Editing a nanobody against a cyanobacterial ferredoxin

The ferredoxin surface covered by this nanobody was a largely nonpolar patch of strands, flanked by a glycine-rich loop and the end of the chain. All structures were computed rather than measured, and whether an edit strengthened, weakened or maintained binding was likewise a computational prediction.

Target, a ferredoxin from Cyanophyceae: MNSSPIRQVFVCQHLTCSKDGAAKVLATLQQQKIVNVSIKACGCLGLCGSGPIVVVFPDNVYYWHVTPKKALAIIETHLLGNVEIPSMMHPRLHPN

Starting nanobody: EVQLVESGGGLVQAGGSLRLSCVASGITISNHPLAWYRQPPGNERDWVATIIRHTPLYADSVKGRFTVSRDNAKNTLYLQMNSLEPEDTATYYCWDLRYDIWGQGTLVTVSS

Co-folded model of the target and the binder:
Amino acid sequence: MNSSPIRQVFVCQHLTCSKDGAAKVLATLQQQKIVNVSIKACGCLGLCGSGPIVVVFPDNVYYWHVTPKKALAIIETHLLGNVEIPSMMHPRLHPN
Amino acid sequence: EVQLVESGGGLVQAGGSLRLSCVASGITISNHPLAWYRQPPGNERDWVATIIRHTPLYADSVKGRFTVSRDNAKNTLYLQMNSLEPEDTATYYCWDLRYDIWGQGTLVTVSS
Repeated sequence: MNSSPIRQVFVCQHLTCSKDGAAKVLATLQQQKIVNVSIKACGCLGLCGSGPIVVVFPDNVYYWHVTPKKALAIIETHLLGNVEIPSMMHPRLHPN
Repeated sequence: EVQLVESGGGLVQAGGSLRLSCVASGITISNHPLAWYRQPPGNERDWVATIIRHTPLYADSVKGRFTVSRDNAKNTLYLQMNSLEPEDTATYYCWDLRYDIWGQGTLVTVSS
């Protein structure tokens, strides 16, 4: 728990279908420094129409349609609270 | 000694097919987001296809012609390319998002 593995968080940006939304999400996540969490942009995963996408490893969780408000929720609940947020998960990548 | 190695490229006539392989060594790629990119001569790398968990995703230009798949037992990512067009000519690279590593590429040349 306290010596948990380093989390990698990627904000996926798509050149043609993402505007300032992904950049704002990335900035929101990065404004709070979280121990053992790295937050980076990544290239296109091909999820146009579902963006911005936030991916959390090793949890293997894909959040979709992320706004700055939702990015704050990811920080508070998932990254700090260690509880995933199923209602924000990409439904096609997280089928029940 | 972590690496991704692509193979299966070559010269093929338009309308033909090729199957590319990307074999991972030194890492296990199961449950990783994996992608194929391609770099046409004199151009930048373009996204082609991604497999995330069990879900394949495709660029519009290759939908219906290309199929991406993963064989976890062989630690291998595949790209089946059918109905090839001269515009598909490129060096094809595989990419593992989690480790942010790329293969060295395999050249595909489609002649008209």

Residues are numbered sequentially along each chain, without an antibody scheme. Edits always refer to the binder. Each mutant was built on and compared with the current lead, initially the starting nanobody.

The first edit was Arg53 to Leu in CDR2, where arginine hydrogen-bonded to the backbone of target Asn60 and Leu93. The mutant ranked about level with the current lead. Leucine gave up both bonds and settled against target Tyr62, so nonpolar contact may have made up for them.

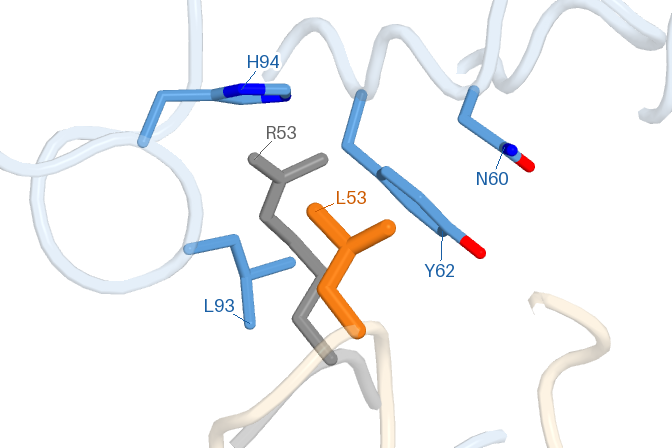
Arg53 to Leu near target Asn60, Tyr62, Leu93 and His94, with the old side chain gray, the new one orange and target residues blue. The close-ups each come from a single predicted structure, whose polar contacts are dashed; some don't hold up in repeat predictions, and the text doesn't count them.

Next, Asn31 to Asp, Leu57 to Asn and Asp100 to Asn came together. Asn31 grazed target Asn60, Leu57 rested on target Leu47, and Asp100 had no lasting contact. Predicted binding was essentially unchanged. Asp31 made no steady contact, Asn57 hydrogen-bonded to target Arg92, and Asn100 brushed target Phe10. Gains and losses may have cancelled.

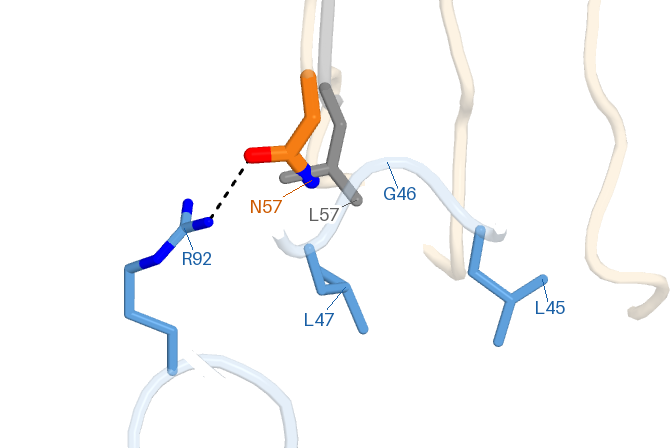
Leu57 to Asn beside target Leu45, Gly46, Leu47 and Arg92.

Leu57 to Ser, on its own, shortened the side chain lying on target Leu47. By the score, it was a tie. Serine only skimmed target Gly46 and Leu47, suggesting that the leucine contact contributed little.

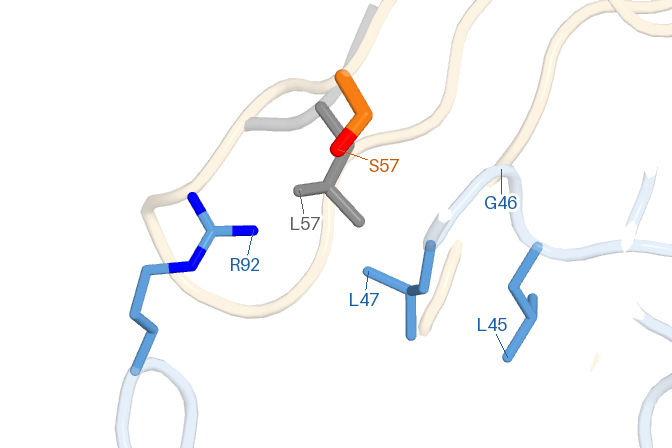
Leu57 to Ser beside target Leu45, Gly46, Leu47 and Arg92.

Ile52 to Val trimmed a CDR2 residue nestled against target Tyr62 and Leu93. This mutant performed comparably in silico. Valine kept both contacts and binder Arg53 also reached target Tyr62, so a smaller branched hydrocarbon apparently sufficed.

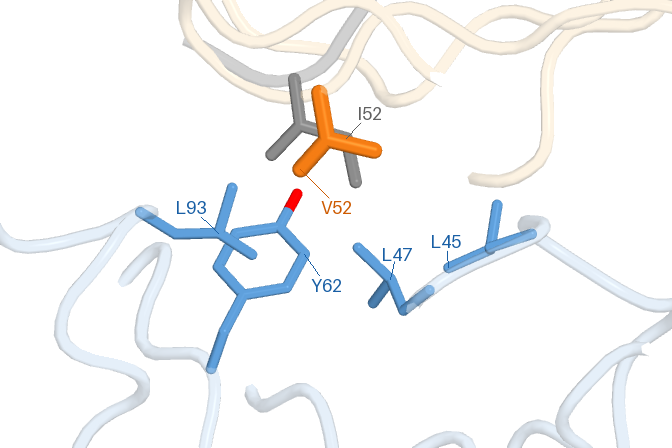
Ile52 to Val among target Leu45, Leu47, Tyr62 and Leu93.

Another mutant combined Ile52 to Leu, Leu57 to Tyr and Leu97 to Phe. Ile52 touched target Tyr62 and Leu93, Leu57 touched target Leu47, and Leu97 in CDR3 sat among target Phe10, Cys42, Leu45 and Phe57. It ranked lower. All three replacements kept those partners, with Leu52 adding target Leu47 and Tyr57 adding target Leu93. However, binder Thr50 lost its hold on target Leu45, and binder Pro33 left target Tyr62. The new shapes may have displaced their neighbors, though no single edit could be blamed.

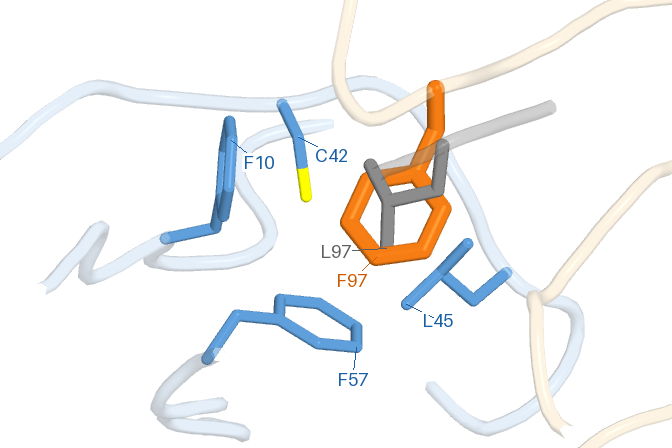
Leu97 to Phe among target Phe10, Cys42, Leu45 and Phe57.

Ile52 to Glu put a charge where isoleucine met target Tyr62 and Leu93. Predicted binding was weaker. Glutamate still touched both, and binder His32 gained contact with target Phe57. The likely cost was stripping water from a carboxylate in nonpolar surroundings.

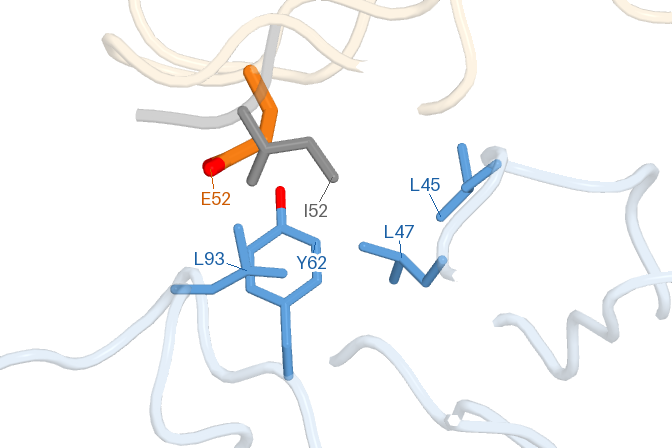
Ile52 to Glu among target Leu45, Leu47, Tyr62 and Leu93.

Leu57 to Val revisited the contact with target Leu47. The ranking hardly moved. Valine preserved that contact, while binder Ile52 reached target Leu45 and Leu47. Position 57 again seemed tolerant.

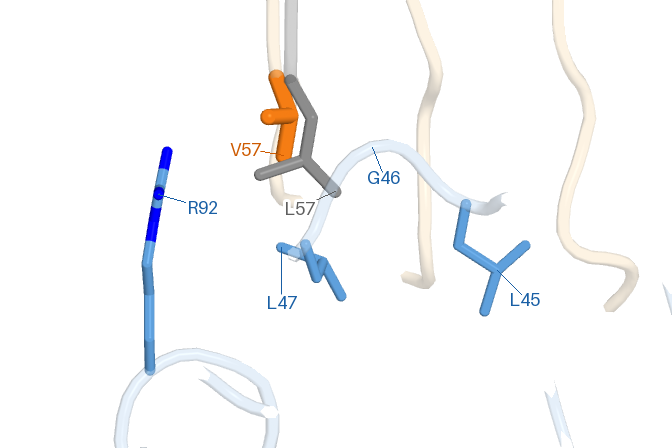
Leu57 to Val beside target Leu45, Gly46, Leu47 and Arg92.

Asn31 to Gln, Thr50 to Asn and Arg53 to Met followed as a set. Asn31 lay at the edge of target Asn60, Thr50 both touched target Leu45 and bonded to its backbone, and Arg53 bonded to the backbone of target Asn60 and Leu93. The mutant underperformed in silico. Gln31 remained marginal, Asn50 kept only the hydrogen bond, and Met53 traded its predecessor's bonds for packing against target Tyr62 and Leu93. Since Leu53 had been tolerated without those bonds, their loss alone was an unconvincing explanation.

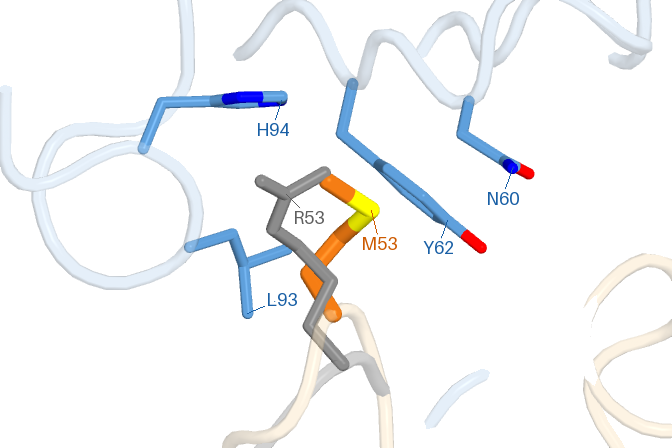
Arg53 to Met near target Asn60, Tyr62, Leu93 and His94.

Asn31 to Asp was then tried alone, at the CDR1 position that grazed target Asn60. It ranked higher and became the current lead. Aspartate touched that residue just as lightly, although binder Arg53 gained target Tyr62. That contact had also appeared in mutants that did not improve, so the contacts left the gain unexplained. The companion edits may have masked it earlier.

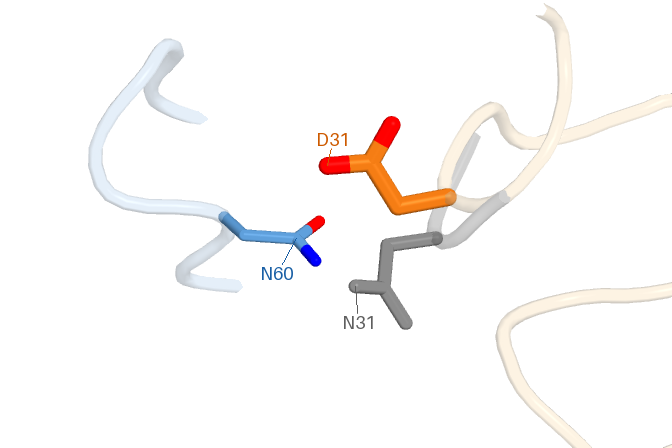
Asn31 to Asp next to target Asn60.

With Asp31 in place, a mutant combined Pro33 to Ala, Leu57 to Phe and Arg98 to Met. Pro33 lay against target Phe57 and Tyr62, Leu57 against target Leu47, and Arg98 against target Phe57 while bonding to target Gln8. The result was about equal by the score. Ala33 made only faint contacts, the binder's new Phe57 spread across target Leu47, Arg92 and Leu93, and Met98 kept the packing without the bond. Opposing effects could have been hidden in the total.

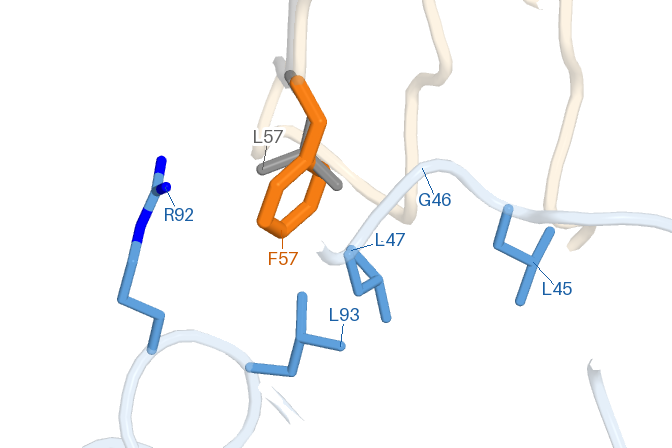
Leu57 to Phe beside target Leu45, Gly46, Leu47, Arg92 and Leu93.

Thr55 to Val replaced a hydroxyl with a methyl in a CDR2 residue touching target Leu93. Predicted binding stayed much the same. Valine also leaned on target Arg92, evidently to little effect.

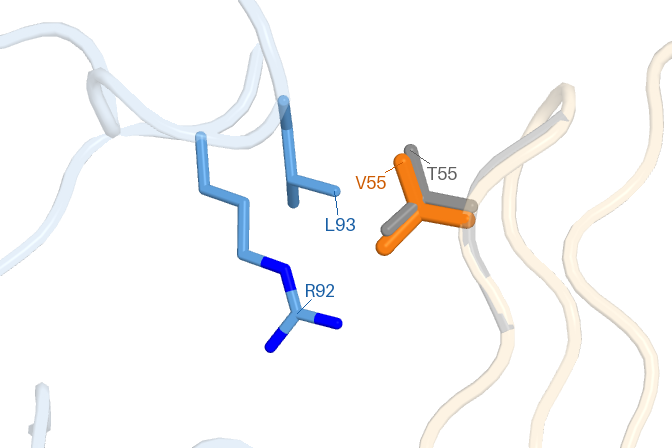
Thr55 to Val against target Arg92 and Leu93.

Thr55 to Val then returned with His32 to Tyr and Thr50 to Ser. Thr55 touched target Leu93, His32 had no steady partner, and Thr50 contacted target Leu45 through packing and a backbone bond. This mutant outperformed the current lead in silico, and all three edits were carried forward. Tyr32 lay against target Phe57 and Asn60 and bonded to the backbone of target Pro58. Ser50 kept only its hydrogen bond, and Val55 touched target Arg92 and Leu93. Elsewhere, the backbone of binder Asp31 bonded to target Asn60, while binder Arg98 lost its side-chain bond to target Gln8. Tyrosine's ring and hydroxyl offered a plausible explanation, but its effect was never isolated.

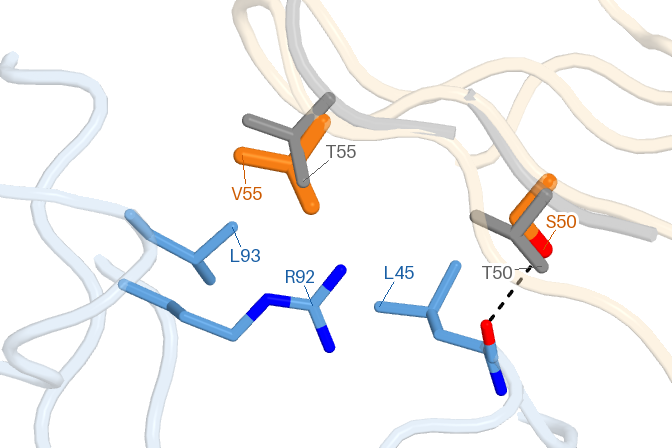
Thr55 to Val and Thr50 to Ser with target Leu45, Arg92 and Leu93.

Pro33 to Ala, now by itself, removed the ring resting on target Phe57 and Tyr62. The mutant was superior by the score and took over as the current lead. Alanine merely brushed target Leu45 and Tyr62, so direct contact did not explain the gain. Removing proline's backbone constraint may have let neighboring Asp31 and Tyr32 sit better.

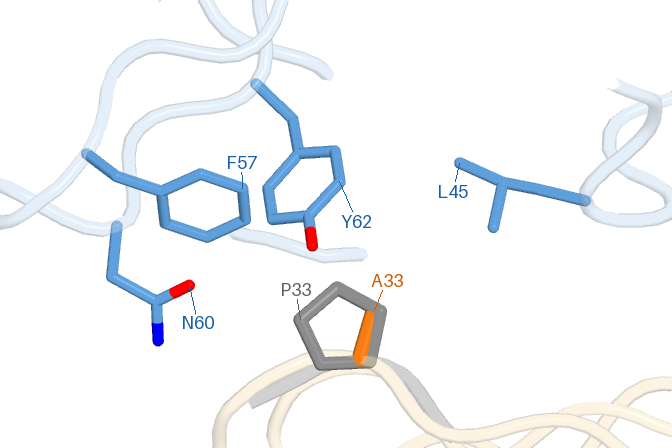
Pro33 to Ala near target Leu45, Phe57, Asn60 and Tyr62.

The next edits were Ile52 to Lys, Arg53 to Thr and Trp95 to Thr. Ile52 now touched target Leu45, Leu47, Tyr62 and Leu93. Arg53 made its two backbone bonds and lay along target Tyr62, Leu93 and His94, while Trp95 touched target Leu45. Predicted binding was far weaker, and no reliable bound arrangement emerged. A charge at 52 may again have been costly, but two large side chains were lost as well.

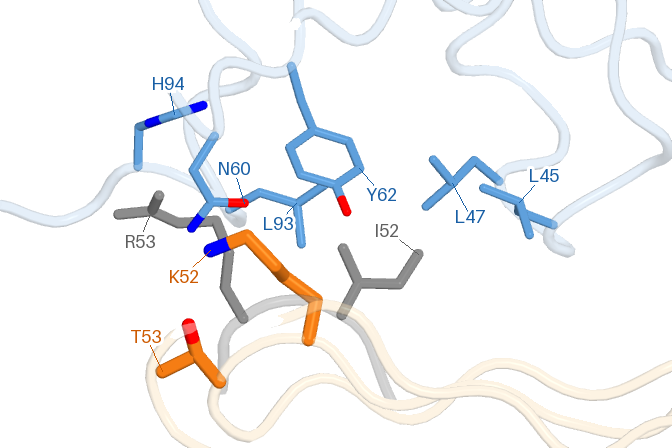
Ile52 to Lys and Arg53 to Thr with target Leu45, Leu47, Asn60, Tyr62, Leu93 and His94.

Val55 to Thr, Leu57 to Thr and Arg98 to Ile were made together. Binder Val55 touched target Arg92 and Leu93, Leu57 touched target Leu47, and Arg98 lay on target Phe57 with its backbone bonded to target Gln8. The mutant ranked far lower. Thr55 retained only target Leu93, Thr57 made glancing contacts, and Ile98 touched target Phe10 and Phe57 without the backbone bond. Binder Asp31 also lost both its bonds to target Asn60. Earlier tolerance at 55 and 57 cast suspicion on Ile98, without proving it responsible.

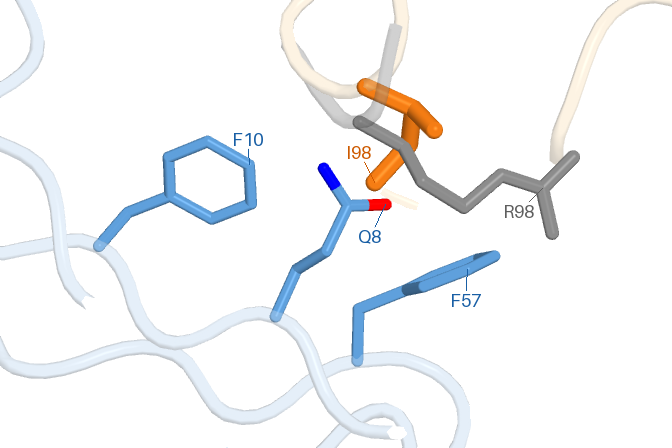
Arg98 to Ile near target Gln8, Phe10 and Phe57.

Another set comprised Ser50 to Asp, Leu57 to Pro and Leu97 to Phe. Ser50 bonded to the backbone of target Leu45, Leu57 touched target Leu47, and Leu97 sat among target Phe10, Cys42, Leu45 and Phe57. It was greatly inferior by the score, and the complex could not be modelled with confidence. A buried charge, a constrained backbone or an oversized ring could each have contributed.

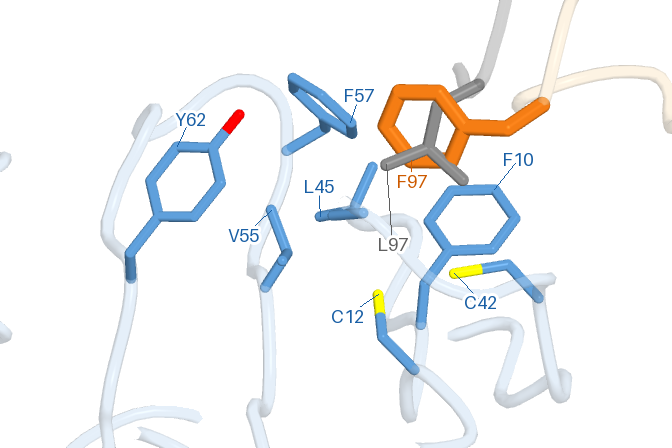
Leu97 to Phe among target Phe10, Cys12, Cys42, Leu45, Val55, Phe57 and Tyr62.

Arg53 to Val, His54 to Tyr and Arg98 to Tyr altered both CDR2 and CDR3. Arg53 spanned target Asn60, Tyr62, Leu93 and His94, His54 touched target Pro95, and Arg98 contacted target Gln8 and Phe57. This combination underperformed badly in silico. Val53 scarcely reached target Asn60 and Tyr54 found no steady partner, whereas Tyr98 kept both contacts. Binder Asp31 and Tyr32 each lost a hydrogen bond too. The damage probably began in CDR2, though the edits were not separated.

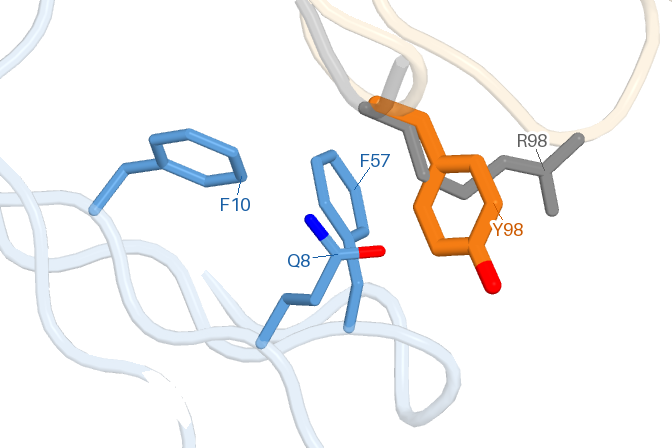
Arg98 to Tyr near target Gln8, Phe10 and Phe57.

Ser50 to Arg lengthened the side chain bonded to the backbone of target Leu45. Predicted binding weakened. Arginine kept the bond and added packing there, but the binder's framework suffered: Tyr37 lost its bond to the backbone of target Cys44, and Trp47 lost contact with target Leu45. The bulky residue probably crowded this loop.

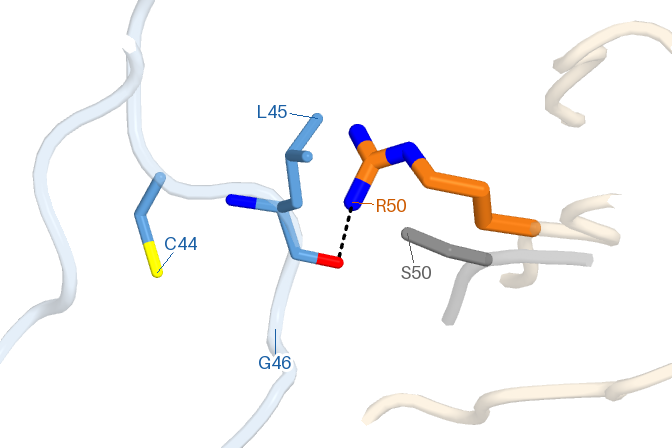
Ser50 to Arg beside target Cys44, Leu45 and Gly46.

The best design overall carried Asn31 to Asp, His32 to Tyr, Pro33 to Ala, Thr50 to Ser and Thr55 to Val. It ranked far higher than the starting nanobody, with a confidently predicted interface.

Final nanobody: EVQLVESGGGLVQAGGSLRLSCVASGITISDYALAWYRQPPGNERDWVASIIRHVPLYADSVKGRFTVSRDNAKNTLYLQMNSLEPEDTATYYCWDLRYDIWGQGTLVTVSS

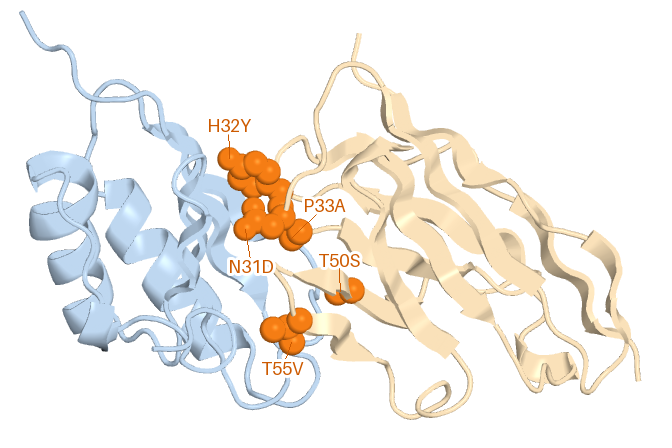
The whole final complex, with the target pale blue, the binder pale orange and side chains that differ from the start as orange spheres.

For this target, the predictions favored a nonpolar center bordered by hydrogen bonds, mostly to the target's backbone. Binder Ile52 and Leu97, with Trp47 and Trp95, covered the hydrophobic surface around target Leu45, Phe57 and Tyr62. Binder Tyr37 and a small hydroxyl side chain at 50 held the backbone of target Cys44 and Leu45. In CDR1, the favored combination was aspartate at 31 facing target Asn60, tyrosine at 32 on target Phe57 and Pro58, and alanine at 33. Binder Arg53 and Arg98 supplied long side chains at the rim, although leucine could replace Arg53 in the starting design. Binder positions 55 and 57 accepted both polar and nonpolar residues.

The predictions argued against charge at binder position 52, where a branched hydrocarbon suited best, and against a long, charged side chain at 50. Phenylalanine at 97, isoleucine at 98 and short, branched residues at 53 also warranted caution, though each appeared only alongside other edits.